The target is Acylphosphatase, from Eubacteriales: MIRKHLYVMGRVQGVGFRFFAQRQAAAFHLSGYVQNLDNGMVELEIQGEPEDIEKFLLAVSRGTTWIQPERIWQEDMPVTPESGFYRKG
The starting antibody Fv, with residues numbered sequentially along each chain: VH: QVQLVQSGAEVKKPGASVKVSCKASGYTFTKNFTQWVRQAPGQGLEWMGEIDTRYGDTEYTENFKDRVTMTRDTSTSTVYMELSSLRSEDTAVYYCARPPTELDDPAFKMVWGQGTLVTVSS VL: DIQMTQSPSSLSASVGDRVTITCGASENIDDDLNWYQQKPGKAPKLLIYGADYLEDGVPSRFSGSGSGTDFTLTISSLQPEDFATYYCQNLYDDVITFGQGTKVEIK

Predicted starting complex, target first:
């Protein structure tokens, strides 16, 4: 069980990203949140097994027709008791 | 320079299949998804699905998932959409499209193919 | 699937008029909505993505607004080249859906 803090840059707001992130988190059994930031980035925290987090990161990096991530910044952070994956804001 | 060129019009009988091609030029083919949208005469737009041209992964709308197959050939920068078990209501213009990209990309604007009329009649 | 309902289905307007077109979603779709313009015999043209981001090269008389379930496309001063059919497109689902279209005709 690990937790990561992410910032995703690119065409990631207004393109279905938060729904996509929720779907991927559910599929990979991750908890955490996703949030649009005023500067155009999307912020996430994701928590779960390392291999499931890797699958999530791969899915995010691939995107969709409209979701076009250019760069993902990530940093490890402490785990916390949490269930579910929520949209913040 | 940046364009999607589709194959020519097709006339098919009910029950047949059609395979429409969409050749990309002027941009990095494997960097972007390609989507397919159709439009029956006098009707609105209907999204059919998309293909990740890098990895070949597809997503199809529920209405088409049992009859549509999208593929790509990275060596020719071409996407294919095949629709099987054709019915008269499949008569439509079929469009391929690539979404907008980054503003610093010379191919940043959304690109549509010219459309392919598929007519299904007995 | 999320249903997208445009209103009106058609309208008649004069050059110079302010035109508003609405798109309603059956569920909250945040701001994940595009607007397109289509002229007869042509492929659609993207006008707006993300509810209010104007595509490069689109005239500033076009604007989008809204979030959640209610969205609006506005043409502040209708021009002769703006007579077309307009579609919204939902991006907040596994399956992307279009509204049924709004035809803007010359009065």
């Amino acid at each position: 069980m690990i937790r990561k803090h992410l910032y995703v840059m690119g065409r990631v707001q207004g393109v279905g990203f938060r729904f996509f992130a929720q779907r991927q988190a559910a599929a990979f059994h991750l908890s955490g949140y996703v949030q649009n930031l005023d500067n155009g980035m999307v912020e996430l925290e994701i928590q779960g097994e390392p291999e499931d987090i890797e699958k999530f990161l791969l899915a995010v990096s691939r995107g969709t027709t409209w979701i076009q991530p250019e760069r993902i910044w990530q940093e490890d952070m402490p785990v916390t008791p949490e269930s579910g994956f929520y949209r913040k804001g | 320079q940046v364009q999607l060129v589709q194959s020519g019009a097709e006339v098919k009988k009910p029950g047949a299949s059609v395979k429409v091609s969409c050749k990309a030029s002027g941009y990095t083919f494997t960097k972007n998804f390609t989507q397919w949208v159709r439009q029956a005469p006098g009707q609105g737009l209907e999204w059919m699905g998309e293909i990740d041209t890098r990895y070949g992964d597809t997503e199809y709308t529920e209405n088409f998932k049992d009859r549509v197959t999208m593929t790509r050939d990275t060596s020719t920068s071409t996407v294919y959409m095949e629709l099987s078990s054709l019915r008269s209501e499949d008569t439509a213009v079929y469009y391929c499209a690539r979404p907008p990209t980054e503003l610093d990309d010379p191919a940043f604007k959304m690109v549509w193919g010219q459309g392919t009329l598929v007519t299904v009649s007995s | 699937d999320i249903q997208m309902t445009q209103s009106p289905s058609s309208l008649s307007a004069s050059v110079g008029d302010r035109v508003t077109i609405t798109c309603g979603a059956s569920e909250n779709i945040d701001d994940d909505l595009n607007w397109y313009q289509q002229k007869p015999g042509k492929a659609p043209k993207l006008l707006i993505y993300g509810a209010d981001y104007l595509e490069d090269g689109v005239p500033s008389r076009f604007s989008g607004s809204g979030s959640g379930t209610d969205f609006t496309l506005t043409i502040s001063s209708l021009q002769p080249e703006d007579f077309a059919t307009y579609y919204c497109q939902n991006l907040y689902d596994d399956v992307i859906t279009f509204g049924q279209g709004t035809k803007v005709e010359i009065k």
The structures and the binding outcomes described here are all computed, by modelling each interface and scoring the model; none is measured, and whether any of these designs really binds is unknown.

Problem: Two light-chain substitutions are made together in the first trial: N28S in CDR-L1 and L91A in CDR-L3. What happens to predicted binding?

Solution: Predicted binding is much weaker, so the parent sequence stays as it is. Before the change, light-chain L91 packs against V15 and W66 of the target, while light-chain N28 only grazes the target's R87. The variant's model is too uncertain to show what replaces these contacts. A likely factor is the nonpolar bulk lost when leucine becomes alanine, but this trial alone cannot separate the two substitutions.

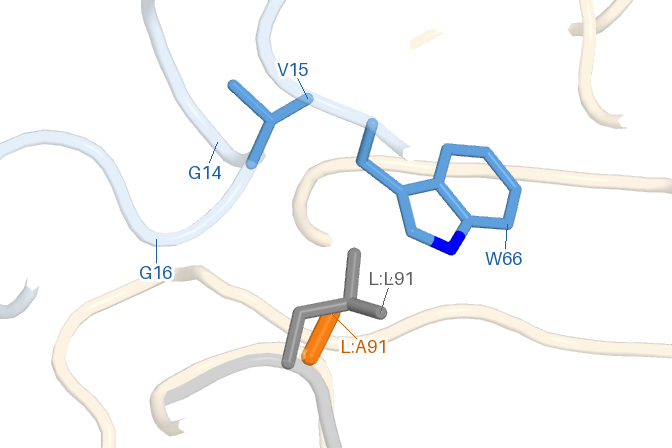
Light-chain L91A near target residues G14, V15, G16 and W66, with the old side chain in gray, the new one in orange and the target in blue. These views use one predicted model apiece and draw its polar contacts as dashes; only those that persist from model to model count as bonds in the text.

Problem: The next trial moves a hydroxyl group in each direction. Heavy-chain F33Y, in CDR-H1, adds one; light-chain Y49F, in the framework beside CDR-L2, removes one. Does the exchange help?

Solution: No, the pair is predicted to weaken binding, and the parent sequence is kept. In the parent, heavy-chain F33 packs on G63, T64 and T65, and light-chain Y49 lies against R11 and W66. No dependable arrangement emerges for either new side chain, so the contacts do not say which substitution is responsible, or whether both are.

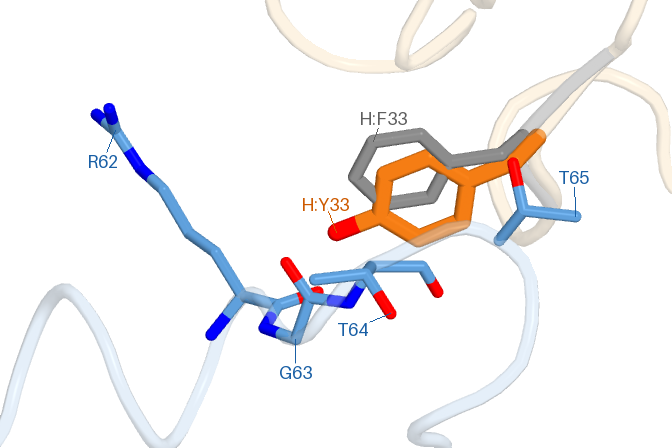
Heavy-chain F33Y laid onto the earlier design's pose, near target residues R62, G63, T64 and T65.

Problem: Light-chain position 91 in CDR-L3 comes up again, this time alone, as L91G. How does the design fare with no side chain there at all?

Solution: It is predicted to bind much more weakly, and the parent sequence keeps its leucine. Here nothing else changes, so the loss belongs to this position. The leucine's packing on V15 and W66 cannot be made by glycine, and the model of the variant is again unreliable. The inference is that this spot needs a nonpolar side chain to cover the target's valine and tryptophan.

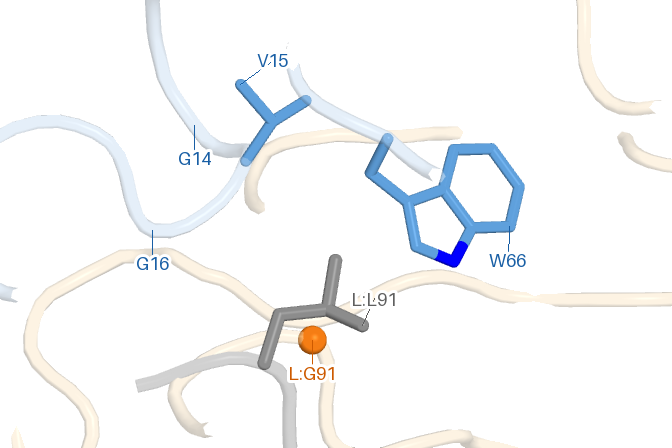
Light-chain L91G near target residues G14, V15, G16 and W66.

Problem: Two isoleucines enter together: heavy-chain M110I in CDR-H3 and light-chain Q89I in CDR-L3. Is binding predicted to improve?

Solution: The trial brings a large predicted loss, and neither substitution is carried forward. Heavy-chain M110 packs on W66 in the parent, and light-chain Q89 makes only slight contact with the same tryptophan. Methionine is slim and flexible where isoleucine is branched and stiffer, which may matter against a broad ring. The new pose is not trustworthy, however, and the two effects remain tangled.

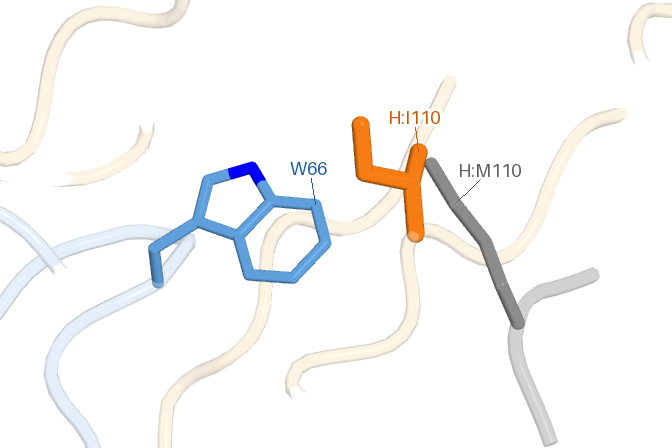
Heavy-chain M110I laid onto the earlier design's pose, near target residue W66.

Problem: Three substitutions arrive at once: heavy-chain T101G in CDR-H3, light-chain D31E in CDR-L1 and light-chain L91V in CDR-L3. What does the trio do?

Solution: Predicted binding is stronger, and all three join the parent sequence. Light-chain E31 keeps the salt bridge that D31 makes with R18 and adds a hydrogen bond to N36. Light-chain V91 still packs on V15 and W66, and heavy-chain G101 stays lightly in touch with R11 and Q68, as the threonine does. Some contacts disappear, including the hydrogen bond from the side chain of heavy-chain E50 to the backbone of T65. The longer acidic side chain at 31 may help by reaching further, but the gain belongs to the trio, not to any one member.

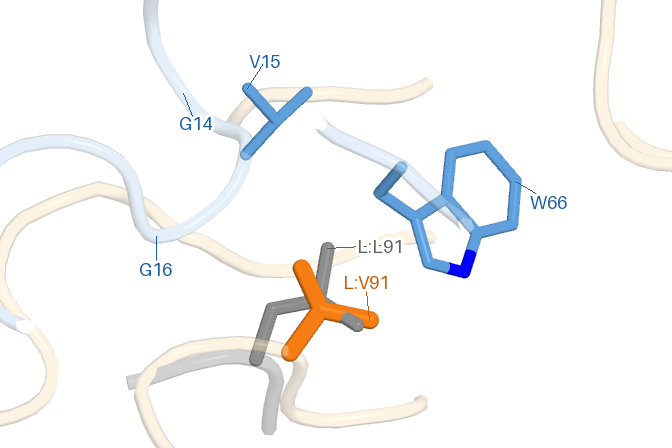
Light-chain L91V near target residues G14, V15, G16 and W66.

Problem: Light-chain Y92, in CDR-L3, is replaced by a positively charged residue, Y92R. Can the site accept it?

Solution: Predicted binding is essentially unchanged, so the tyrosine stays. Y92 packs on F19 and hydrogen-bonds to R87; R92 keeps the packing but not the hydrogen bond. Elsewhere in the light chain, D30 now packs on F19 and D93 forms a salt bridge with R23. A reasonable inference is that these gains offset the lost bond and the placing of another positive charge near R87.

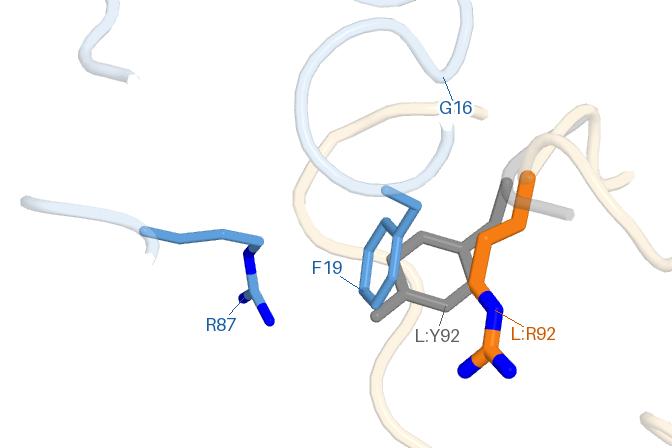
Light-chain Y92R near target residues G16, F19 and R87.

Problem: In CDR-H3, heavy-chain E102L trades a negative charge for a nonpolar side chain. Does the interface lose or gain?

Solution: It gains: the substitution is predicted to strengthen binding, and L102 enters the parent sequence. The old glutamate sits close to the target's E70, so two negative charges face each other. The leucine packs on G10, R11, Q68 and E70 instead. Heavy-chain E59 also picks up a salt bridge with R23, and the backbone of heavy-chain P100 regains a hydrogen bond to R11. Relief of the repulsion at E70 is the simplest likely reason.

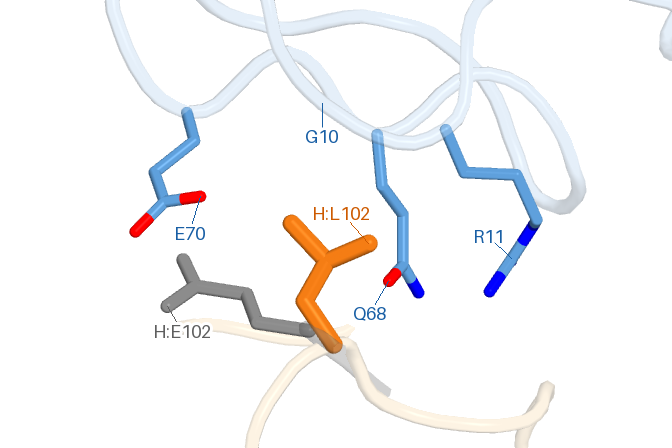
Heavy-chain E102L near target residues G10, R11, Q68 and E70.

Problem: Heavy-chain Y55L, in CDR-H2, is paired with light-chain D30E, in CDR-L1. One removes an aromatic ring; the other lengthens an acid. What is the result?

Solution: The pair is predicted to diminish binding, and the parent sequence is unchanged. Leucine still packs on R62, as tyrosine does, and light-chain E30 keeps the salt bridges with R18 and R87 while adding packing on R18. On paper little is missing beyond heavy-chain L102's contact with G10. The lost ring over R62 may count, since aromatic faces suit positively charged arginine, but the two substitutions are not separated here.

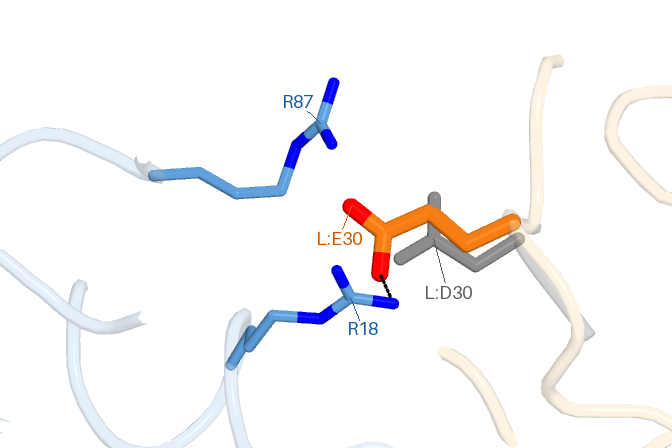
Light-chain D30E near target residues R18 and R87.

Problem: Light-chain position 49, in the framework beside CDR-L2, is tried alone as Y49M. How does methionine compare with tyrosine?

Solution: It is predicted to bind more tightly, and M49 becomes part of the parent sequence. In the current parent, Y49 packs on R11 only; M49 packs on R11 and also on W66. A flexible, nonpolar side chain plausibly suits the tryptophan's broad surface, and because this is a single substitution the predicted gain is its own.

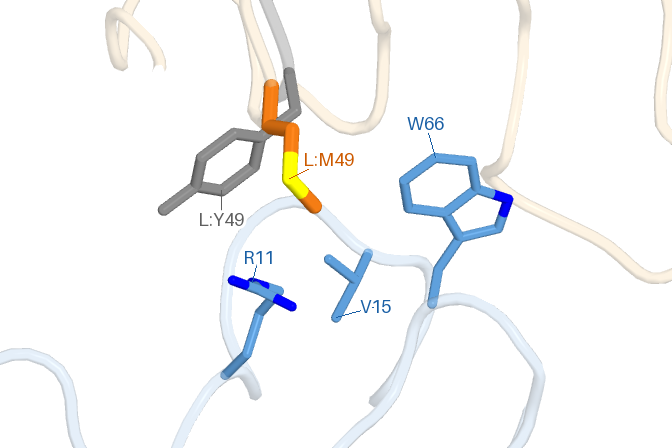
Light-chain Y49M near target residues R11, V15 and W66.

Problem: Heavy-chain Y55 in CDR-H2 lies near R62, a positively charged target residue. Does a negative charge, Y55D, serve better?

Solution: Predicted binding is much weaker, and the tyrosine remains. The aspartate does form a salt bridge with R62, but the tyrosine's packing is gone. Heavy-chain R54 now sits close to R62, like charge against like, and the heavy-chain E50 side chain loses its hydrogen bond to the backbone of T65. Heavy-chain D57 already pairs with R62 in the starting design, so a second acid probably adds less than the ring's broad contact provides.

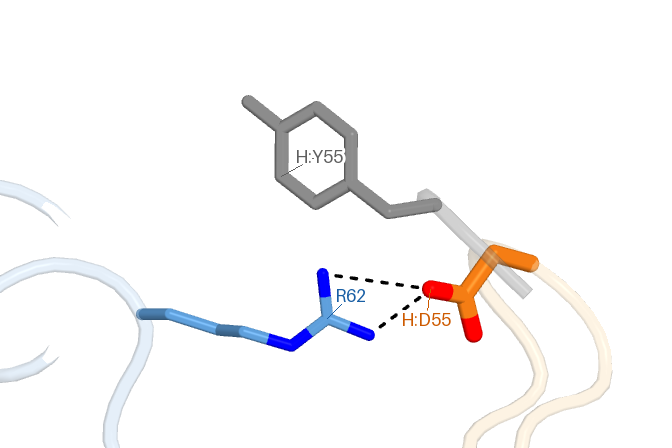
Heavy-chain Y55D near target residue R62.

Problem: Light-chain N34, in CDR-L1, has only polar atoms to offer near the target's tryptophan. Does N34L do more?

Solution: There is no real change in predicted binding, so N34 stays. The asparagine makes only marginal contact with W66, whereas the leucine packs on it. The extra contact earns nothing visible, and the contacts do not explain why.

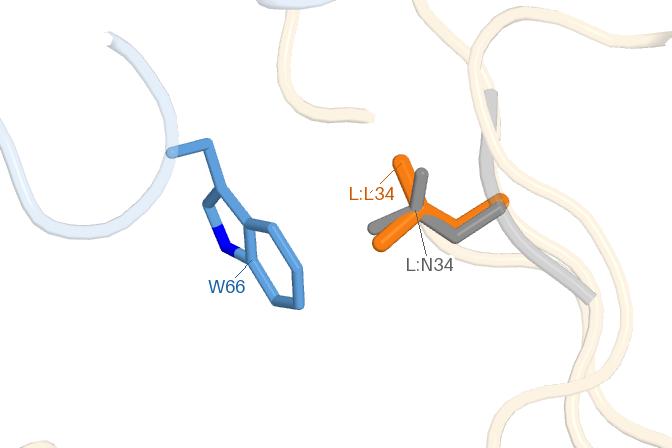
Light-chain N34L near target residue W66.

Problem: Heavy-chain Y55D returns, now with light-chain N34L and light-chain Y53T, the last of these in CDR-L2. Does the company alter the picture?

Solution: The combination is still predicted to weaken binding, and none of it is kept. D55 again exchanges packing on R62 for a salt bridge, with heavy-chain R54 crowding the same arginine, and L34 again packs on W66. Light-chain position 53 has no steady target contact before or after. The result agrees with the earlier loss from Y55D alone, suggesting that nonpolar contact at 34 does not make up for the missing ring.

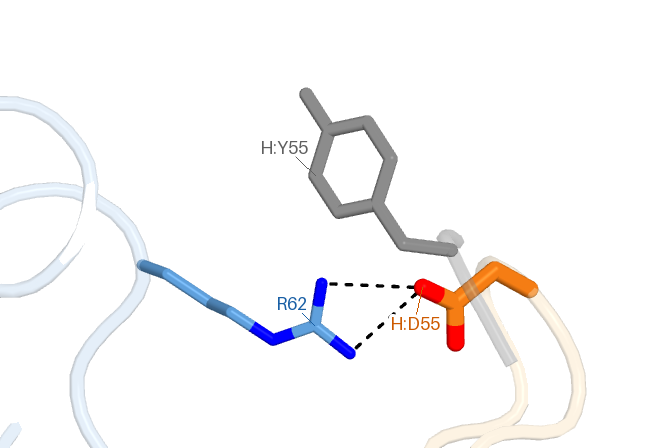
Heavy-chain Y55D, in the combined variant, near target residue R62.

Problem: Light-chain D52S removes a negative charge from CDR-L2. Is the charge needed?

Solution: Apparently not, since predicted binding holds level; the parent sequence keeps D52. Neither the aspartate nor the serine has a steady contact with the target, which fits the lack of effect.

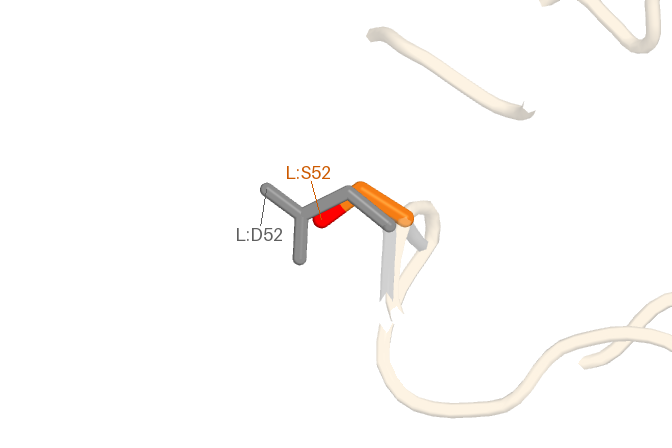
Light-chain D52S, with no target residue close enough to be drawn.

Problem: Three substitutions are combined: heavy-chain N32F in CDR-H1, heavy-chain D52N in CDR-H2 and light-chain N34L in CDR-L1. Do they add up to anything?

Solution: Predicted binding is about the same, and the parent sequence stands. Heavy-chain F32 gains a faint touch on Q68, heavy-chain N52 keeps the aspartate's slight contact with R62, and light-chain L34 packs on W66 as before. Heavy-chain P99 also comes to pack on W66. More contact with the tryptophan again fails to bring a predicted gain, and any opposing effects within the trio stay hidden.

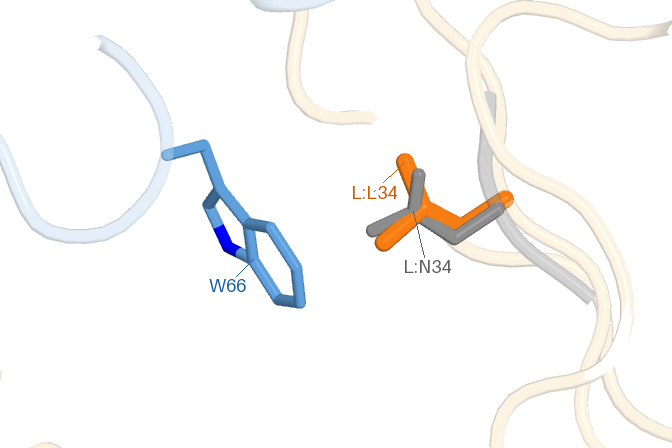
Light-chain N34L, in the combined variant, near target residue W66.

Problem: Heavy-chain N32F is tried again, now beside heavy-chain T53P in CDR-H2. What does this pairing do?

Solution: The pair is predicted to boost binding, and both substitutions enter the parent sequence. The contacts do not explain it. F32 only brushes Q68, P53 has no steady target contact, and heavy-chain P100 even loses its packing on R11. Proline restricts a loop's backbone, so a steadier CDR-H2 is one possibility, but neither substitution is tested alone.

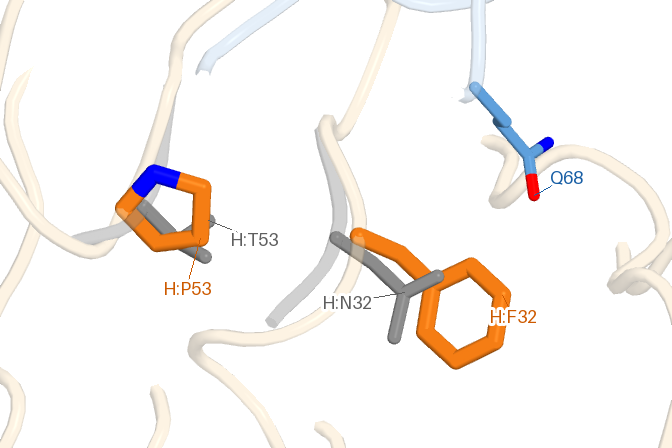
Heavy-chain N32F and T53P, with target residue Q68 drawn.

Problem: Heavy-chain D105L places a nonpolar side chain in CDR-H3. Does it matter to the target?

Solution: Predicted binding barely moves, and D105 is retained. Position 105 has no steady contact with the target as either residue, so a neutral result is unsurprising.

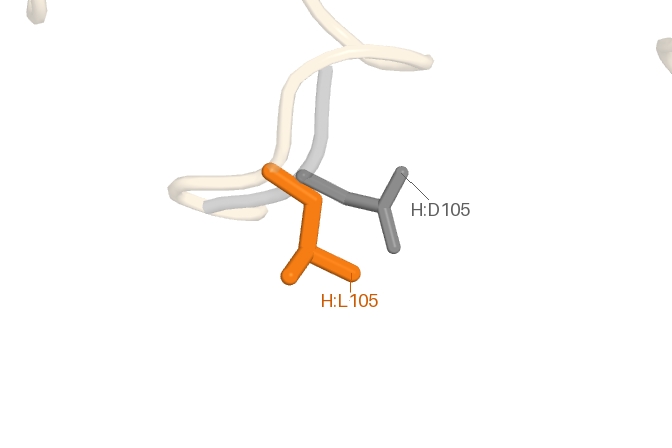
Heavy-chain D105L, with no target residue close enough to be drawn.

Problem: Three heavy-chain substitutions rework the area around T65: Q35R in CDR-H1, with E50Y and Y55F in CDR-H2. Is the new arrangement better than the old?

Solution: It is predicted to be about equal, so the parent sequence is kept. The E50 side chain's hydrogen bonds to T65 disappear, and Y50 packs there instead. R35 takes over hydrogen bonding to T65, at both its backbone and its side chain, and packs on T65 and W66. F55 still packs on R62. Meanwhile P99 loses its packing on T65, and P100 and M110 lose theirs on W66. The likely reading is that one set of contacts replaces another without net profit.

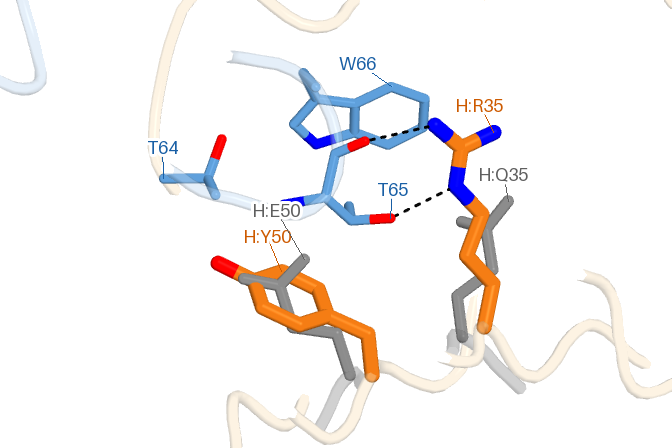
Heavy-chain Q35R and E50Y near target residues T64, T65 and W66.

The best design is therefore the parent sequence as it now stands, carrying heavy-chain N32F, T53P, T101G and E102L and light-chain D31E, Y49M and L91V. Its predicted binding is far stronger than that of the starting antibody.

The final design: VH: QVQLVQSGAEVKKPGASVKVSCKASGYTFTKFFTQWVRQAPGQGLEWMGEIDPRYGDTEYTENFKDRVTMTRDTSTSTVYMELSSLRSEDTAVYYCARPPGLLDDPAFKMVWGQGTLVTVSS VL: DIQMTQSPSSLSASVGDRVTITCGASENIDEDLNWYQQKPGKAPKLLIMGADYLEDGVPSRFSGSGSGTDFTLTISSLQPEDFATYYCQNVYDDVITFGQGTKVEIK

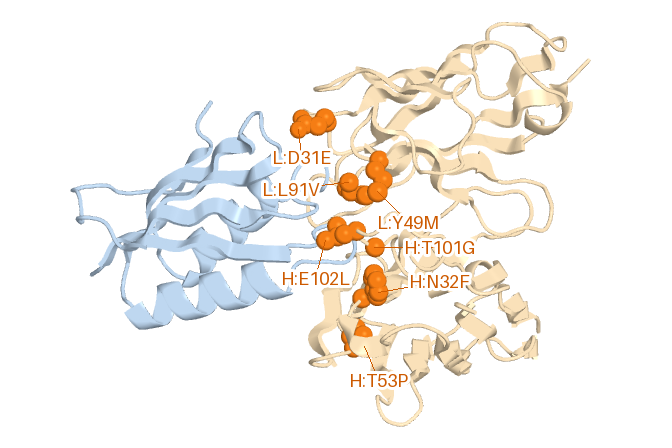
The whole final complex, with the target in pale blue, the binder in pale orange and the side chains that differ from the start as orange spheres.

What does this target want from a binder? The predictions favor nonpolar side chains around W66 and V15. Light-chain 91 needs real bulk: glycine alone is costly, alanine fares badly in company, and valine is accepted within a winning trio. Light-chain M49 is a clear predicted gain over tyrosine. Heavy-chain F33 and M110 are best left alone, though their replacements are tested only in pairs.

The target's arginines call for acids. In the final model, light-chain D30 and E31 pair with R18, D30 also with R87, light-chain D94 and heavy-chain E59 with R23, and heavy-chain D57 with R62. Charge is not a universal answer, though. Over R62, heavy-chain 55 favors an aromatic ring: aspartate alone is much weaker, leucine loses in a pair, and phenylalanine is tolerated in a neutral trio. Near the target's own acid, E70, heavy-chain 102 favors leucine over glutamate.

T65 wants a hydrogen-bonding partner, which heavy-chain E50 supplies and R35 can apparently replace. Light-chain 34 and 92 tolerate change without reward, as do light-chain 52 and heavy-chain 105, which lie out of steady contact. What the predictions advise against is shrinking light-chain 91, giving up the ring at heavy-chain 55, or setting an acid against E70. They also warn that an added contact is not always an added gain.